# A nanobody against the BTB domain of inhibitor of Bruton tyrosine kinase

The target, the BTB domain of Xenopus laevis inhibitor of Bruton tyrosine kinase: HDVTFQVGTKIFPAHKYILALRCDFFSKLFSSGEINSLDFPEVHQKGEDAAGCDLFVIEKIPPELFSHVLQFIYSDTCDMLL

The starting nanobody (VHH): QVQLQESGGGLVQAGDSLRLSCTTSGSPLSNYVMGWFRQAPGEEREFGASINLNGGTTYADSVKGRFTISRDNAKNTVYLQMNSLKAEDTAVYYCAANFADRRSDDILNLYWGQGTQVTVSS

Backbone model:
């Protein structure tokens, strides 16, 4: 894992390359060296977590629905890119 | 864009069952991860249940085994079957939708209905 999302009190470790490859939102988010709050008002970069992963705080979505968003992205069956 | 309308709330006795419905319009239900949340007076809105595009479900511990979320994409309707109701289940129940499209800027956006009151008397 190289990124961690905090959503409410829940922590979601993830992989930037998977998210960026499969999801345009995260492709844009991770291609920026500095987050533009006008383009990403729900996301706040917080440096790194204790394990050295980039840390992002996500607002305005419950962690249970965010979990489904991650599963949706990770369950992509377009296997020719892997 | 998507509009959500809850229905099926009411006054019931402890131990009764009740089924809530959430009808979507303006966009097909099949594009959304759906959830049910509830808010008792003076409390924050809390998670109850969710269902993803493939039918996978997640439940809060307080309702697991008593509540069942389901979806009927052909009818654009999500259901919450609530069994063995308790006084502590009294709340306004809200339907929520999250647009699950990898190409969309909306993947983190959440849409809410107006809520339906459920009152469980002892």
């Amino acid at each position: 894992h190289d990124v961690t999302f905090q959503v409410g009190t829940k922590i979601f470790p993830a992989h930037k390359y998977i998210l960026a490859l499969r999801c345009d939102f995260f492709s844009k988010l991770f291609s920026s060296g500095e987050i533009n709050s006008l383009d990403f008002p729900e996301v706040h970069q917080k440096g790194e977590d204790a394990a050295g992963c980039d840390l992002f705080v996500i607002e305005k979505i419950p962690p249970e629905l965010f979990s489904h968003v991650l599963q949706f992205i990770y369950s992509d069956t377009c296997d020719m890119l892997l | 864009q998507v509009q959500l309308q809850e229905s099926g709330g009411g006054l019931v006795q402890a131990g009764d069952s009740l089924r809530l419905s959430c009808t979507t319009s303006g966009s097909p239900l099949s594009n959304y991860v759906m959830g049910w949340f509830r808010q008792a007076p003076g409390e924050e809105r809390e998670f109850g249940a969710s269902i993803n595009l493939n039918g996978g479900t997640t439940y809060a511990d307080s309702v697991k085994g008593r509540f069942t979320i389901s979806r009927d994409n052909a009818k654009n309707t999500v259901y919450l079957q609530m069994n063995s109701l308790k006084a502590e289940d009294t709340a306004v129940y809200y339907c929520a939708a999250n647009f699950a499209d990898r190409r969309s800027d909306d993947i983190l956006n959440l849409y809410w209905g107006q809520g339906t009151q459920v009152t469980v008397s002892s």

Residues are numbered sequentially along each chain, not by an antibody scheme. All structures and binding outcomes here are computed rather than measured.

## The site

The nanobody faces two helical stretches of the target. One carries Glu64, Leu65, Phe66, His68, Val69, Phe72 and Ile73, and follows a loop containing Ile61 and Pro62. The other carries Cys23, Asp24, Phe25, Phe26 and Lys28.

In the starting design, framework residues Phe37 and Phe47 cover the beginning of the first stretch, while Val33 of CDR1 and Ser50 of CDR2 meet target His68. CDR3 lays Ile107, Leu108 and Leu110 on largely hydrophobic surface. Its Arg102 makes a backbone hydrogen bond with target Asp24, and its Asp105 a salt bridge with target Lys28.

Each variant is made from, and compared with, the current lead, meaning the best design so far.

## CDR3 and CDR1 at target Leu65

Asn98Leu, in CDR3, ranks far higher than the starting design. The asparagine only grazes target Ile61 and Val69, whereas leucine packs against both and against Leu65. Binder Val33 also gains contact with Leu65, though CDR3 loses contacts with target Glu42, Phe72 and Ile73. These aliphatic neighbours offer an amide no side-chain hydrogen bonds, so a hydrocarbon of similar size probably suits them better. This variant becomes the current lead.

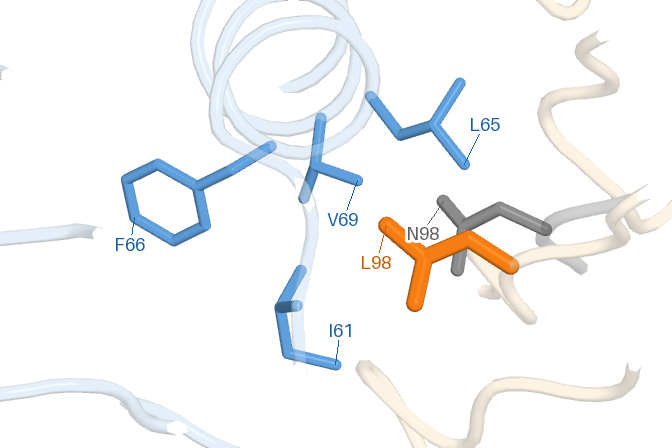
Asn98Leu beside target Ile61, Leu65, Phe66 and Val69, with the old side chain in gray, the new one in orange and target residues in blue. These views use one predicted model apiece and draw its polar contacts as dashes; the text follows the consensus of the predictions, so the two can differ.

With Gly35Met, in CDR1, predicted affinity falls sharply. Glycine lies just within reach of target Leu65, and the methionine variant cannot be placed on the target with confidence. There may be no room for a long side chain here. Gly35 stays.

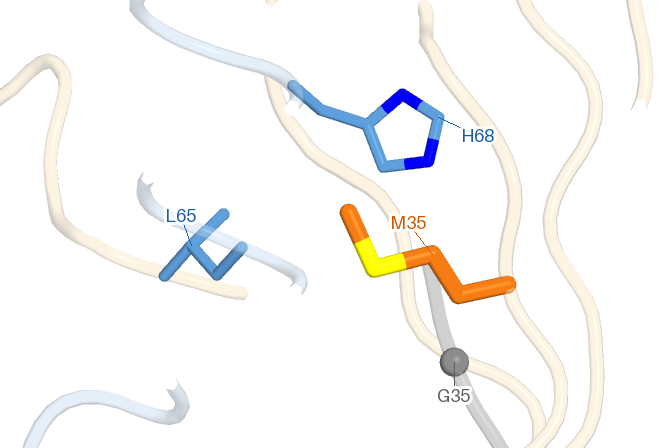
Gly35Met with target Leu65 and His68.

## CDR3 beside target Phe25

Ile107Leu leaves predicted affinity about the same. Both isomers rest on target Phe25 and Val69, and leucine exchanges a contact with Cys23 for one with Phe26. The patch appears to accept either branching pattern, and the lead keeps isoleucine.

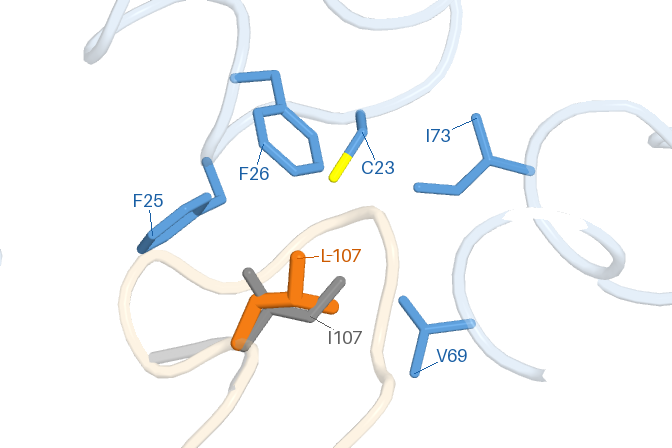
Ile107Leu among target Cys23, Phe25, Phe26, Val69 and Ile73.

Asp106Arg ranks about level with the current lead. Aspartate has no stable contact with the target, and arginine merely brushes Phe25. Binder Ser104 gains a backbone hydrogen bond to target Phe25, and binder Leu108 a contact with target Ile58, without evident benefit. This variant is set aside.

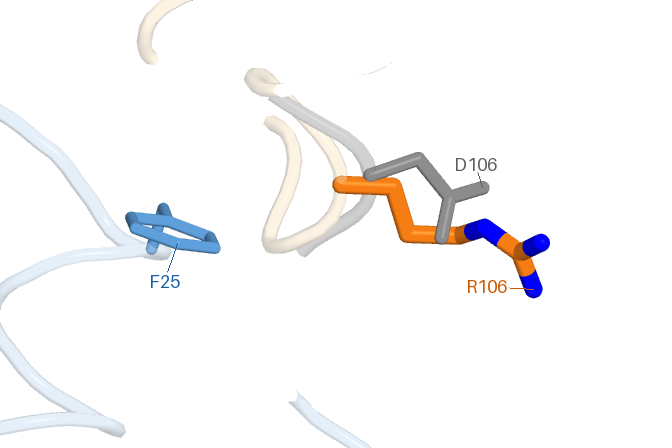
Asp106Arg next to target Phe25.

## CDR2 and CDR3 along the His68 helix

For Asn54Phe + Asn109Arg, predicted affinity is higher. In CDR2, Phe54 packs against target Phe72, which the asparagine hardly reaches. In CDR3, Asn109 has no lasting target contact, but arginine donates a hydrogen bond to the backbone of target Asp39 and lies against Phe40. Binder Leu108 now meets Phe40 too.

Both changes make chemical sense: paired aromatic rings bury nonpolar surface, and arginine has the length to reach a loop backbone. Either or both could account for the gain, and the two enter the lead together.

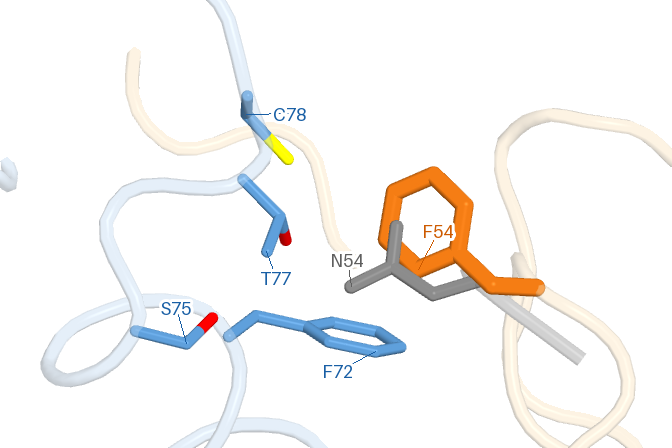
Asn54Phe with target Phe72, Ser75, Thr77 and Cys78.

Thr58Ser + Arg103Lys makes little difference to the ranking. Position 58 of CDR2 skims target His68 before and after, as position 103 of CDR3 does target Asp24. Binder Leu108 loses its contact with target Phe25. These conservative mutations at the margin seem to be tolerated, but neither is kept.

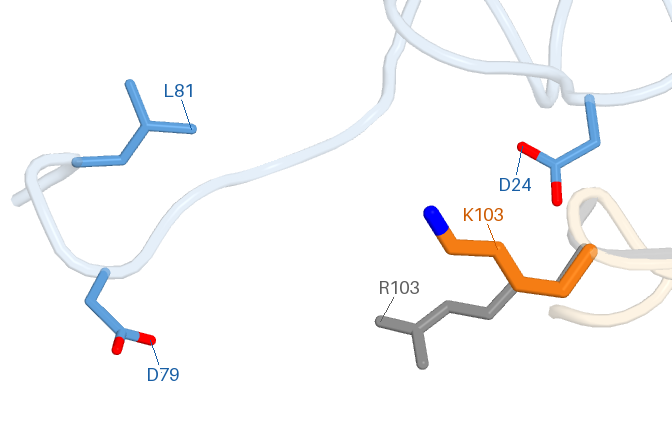
Arg103Lys near target Asp24, Asp79 and Leu81.

The reversion Leu98Asn ranks lower. Leucine spans target Ile61, Leu65 and Val69, while asparagine holds only Leu65. Binder Arg109 also loses its hydrogen bond to target Asp39, although binder Ile107 picks up target Ile73. The preference for a nonpolar residue at 98 appears to persist in this background, and leucine remains.

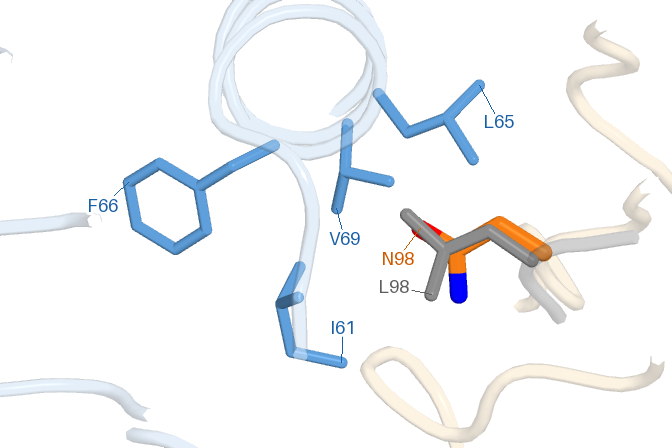
Leu98Asn facing target Ile61, Leu65, Phe66 and Val69.

Predicted affinity is essentially unchanged by Thr58Asn. Like threonine and serine, asparagine makes only glancing contact with target His68, which suggests that the choice among small polar residues matters little here. Threonine is retained.

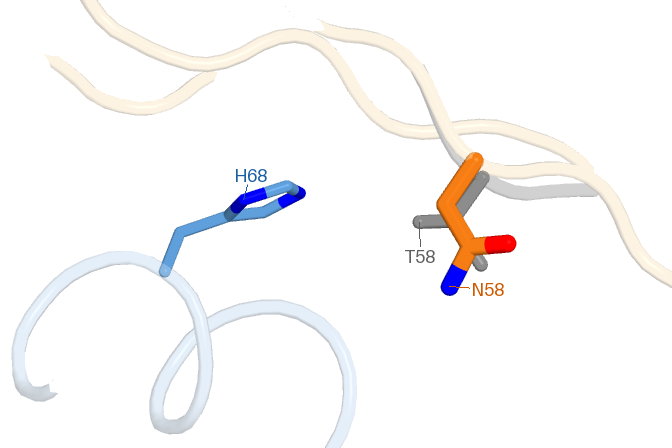
Thr58Asn beside target His68.

Gly56Ser + Ala100Phe ranks about the same as the current lead. Position 56 of CDR2 stays at the fringe of target His68. In CDR3, Ala100 scarcely reaches target Val69 and Phe72, whereas phenylalanine presses against both, along with Cys23 and Ile73. Binder Ser104 and Leu108 also gain contacts.

However, binder Leu98 and Ile107 both lose target Val69, and Ile107 loses Cys23 as well. The ring may largely be taking over surface that its neighbours already cover. Neither mutation is carried forward.

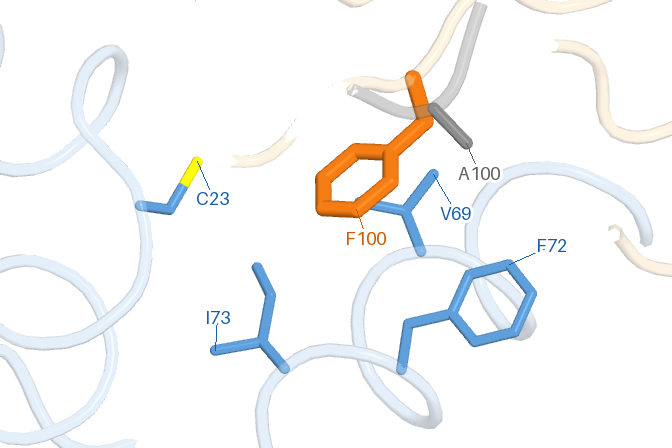
Ala100Phe among target Cys23, Val69, Phe72 and Ile73.

## The charged stretch of CDR3

With Asp105Glu, predicted affinity falls. Both acids form the salt bridge to target Lys28, but the longer glutamate rests on Asp24 in place of Leu38. Binder Arg109 gains a salt bridge with target Glu42. The contacts do not clearly explain the loss, though the shorter side chain may hold the charge in a better position. The lead keeps Asp105.

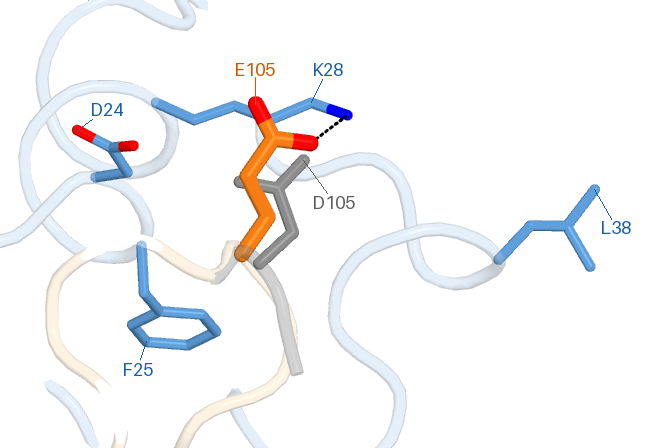
Asp105Glu with target Asp24, Phe25, Lys28 and Leu38.

Asp106Arg, now made in a lead containing Phe54 and Arg109, ranks higher. Where aspartate has no steady partner, arginine hydrogen-bonds to the backbone of target Ser37 and Leu38. Binder Asp105, Ile107 and Leu110 gain contacts with target Asp24, Phe26 and Ile61 respectively, while Ile107 gives up Val69.

The same mutation is neutral in the earlier background. One plausible reading is that Arg109, by engaging target Asp39 and Phe40, brings the adjacent backbone within reach of a second arginine. Arg106 joins the lead.

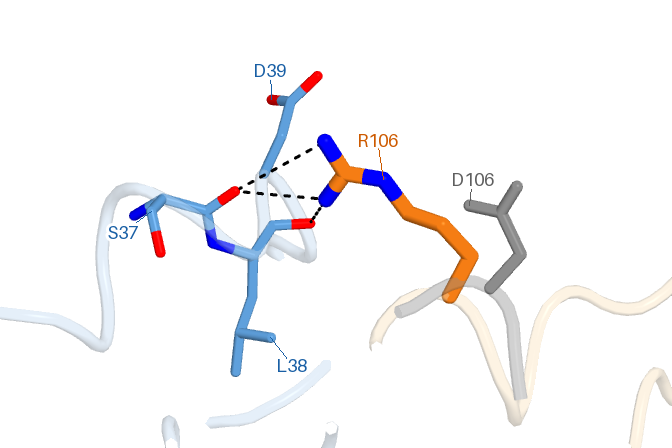
Asp106Arg alongside target Ser37, Leu38 and Asp39.

## The surface around target His68 and Val69

Predicted affinity is lower for Asn52Val, in CDR2. Both side chains lie against target His68. Elsewhere, binder Arg102 gains target Arg22 and binder Ile107 loses target Phe26. These contacts leave the cause unclear; an amide may suit the histidine, or the shape of CDR2, better than a β-branched hydrocarbon does. Asn52 stays.

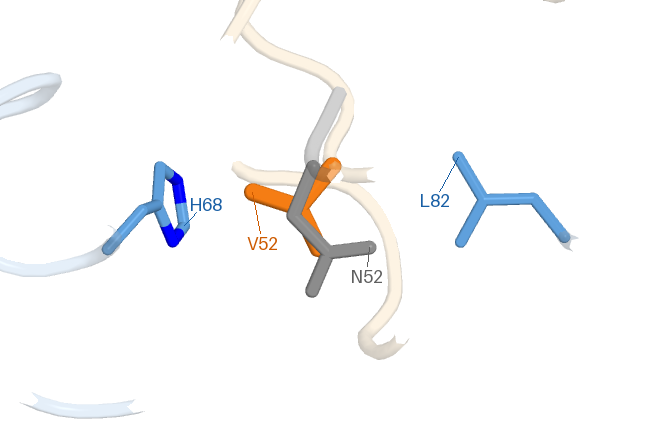
Asn52Val with target His68 and Leu82.

Leu98Gln ranks far lower. Glutamine keeps leucine's contacts with target Leu65 and Val69 but loses Ile61. Other losses include the packing of binder Val33 on target Leu65 and the hydrogen bond from binder Arg106 to target Leu38. As with asparagine, the likely cost is stripping water from an amide to place it among aliphatic side chains. Leucine is kept.

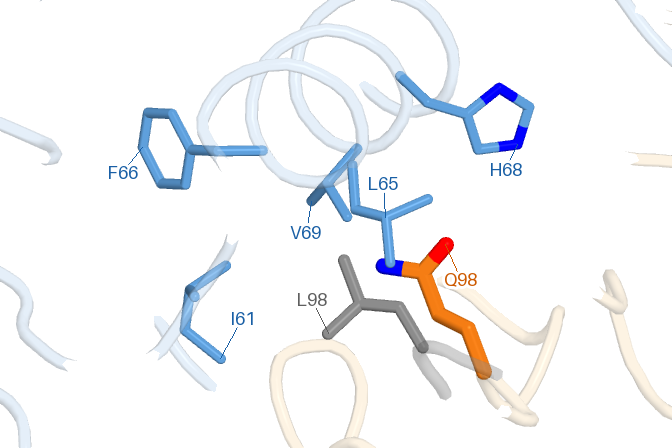
Leu98Gln facing target Ile61, Leu65, Phe66, His68 and Val69.

With Leu108Gln, predicted affinity falls steeply. Leucine nestles among target Phe25, Phe40, Phe66 and Val69, whereas glutamine only grazes Glu42, Ile61 and Val69. Binder Arg102 and Ile107 lose target Cys23, and a new salt bridge from Arg102 to target Asp79 evidently does not compensate. This aromatic pocket appears to be a poor home for a polar group, and the lead is unchanged.

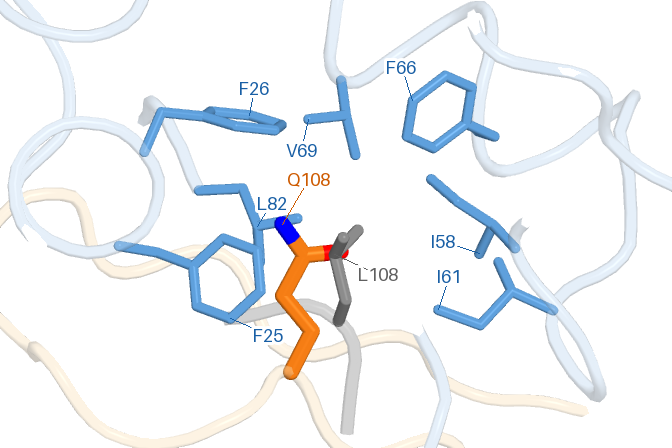
Leu108Gln amid target residues including Phe25, Ile61, Phe66 and Val69.

Leu108Met ranks lower than the current lead. Methionine keeps all of leucine's partners and adds target Ile58, while binder Ile107 loses target Phe26. Staying nonpolar probably explains why the penalty is smaller than for glutamine. The remaining loss may reflect shape, or the cost of ordering a more flexible chain. Leu108 remains.

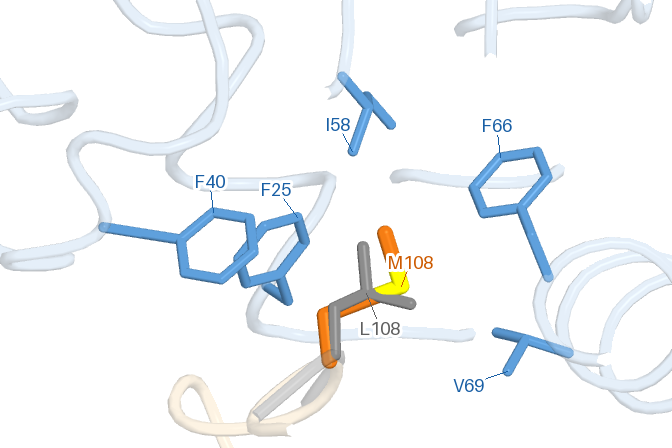
Leu108Met among target Phe25, Phe40, Ile58, Phe66 and Val69.

For Gly35Arg, predicted affinity is far lower. Glycine's light touch on target Leu65 gives way to a complex that cannot be modelled reliably, so there are no new contacts to interpret. Neutral methionine and charged arginine fare alike, which points to bulk as the likely problem, either at the interface or within the nanobody. Glycine is retained.

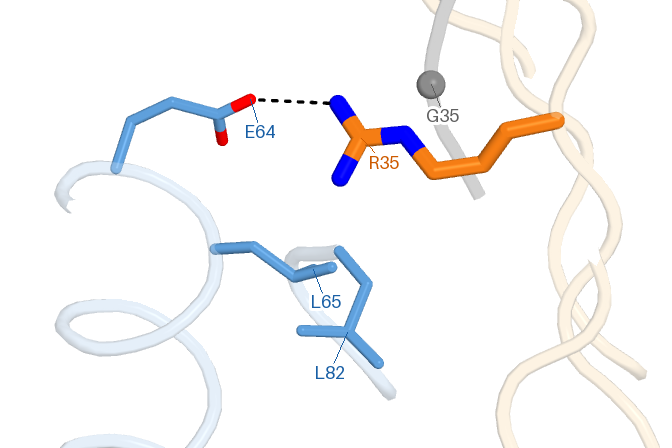
Gly35Arg with target Glu64, Leu65 and Leu82.

## The whole interface

The best design overall carries Asn54Phe + Asn98Leu + Asp106Arg + Asn109Arg. It ranks far higher than the starting design, and its interface is predicted with confidence.

Its sequence: QVQLQESGGGLVQAGDSLRLSCTTSGSPLSNYVMGWFRQAPGEEREFGASINLFGGTTYADSVKGRFTISRDNAKNTVYLQMNSLKAEDTAVYYCAALFADRRSDRILRLYWGQGTQVTVSS

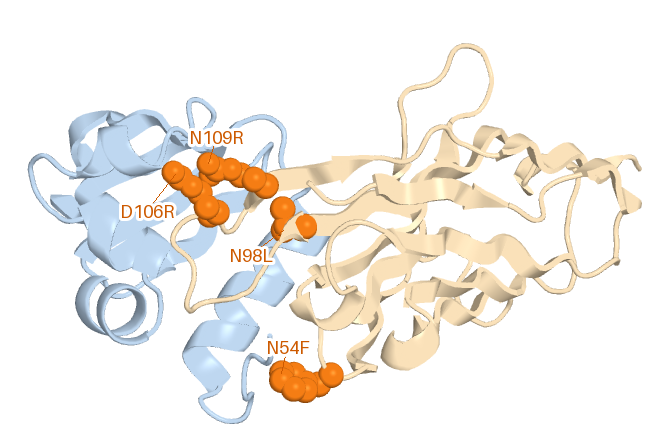
The final complex, with the target in pale blue, the binder in pale orange and the side chains that differ from the start as orange spheres.

The predictions favor a hydrophobic centre built on two binder leucines: Leu98 against target Ile61, Leu65 and Val69, and Leu108 among target Phe25, Phe40, Phe66 and Val69. Beside them, position 107 accepts isoleucine or leucine. Binder Phe54 extends the nonpolar contact to target Phe72 and Cys78, though its contribution is not separated from that of Arg109.

Around this centre, they favor binder Asn52 at target His68, the short acid Asp105 at target Lys28, and arginines at 106 and 109 that hydrogen-bond to the target backbone from Ser37 to Asp39. Arg106 helps only in the background containing Phe54 and Arg109.

The predictions argue against amides at 98 or 108, methionine at 108, valine at 52, glutamate at 105 and long side chains in place of Gly35. Extra contacts alone, as made by Phe100 or Met108, are no assurance of higher predicted affinity.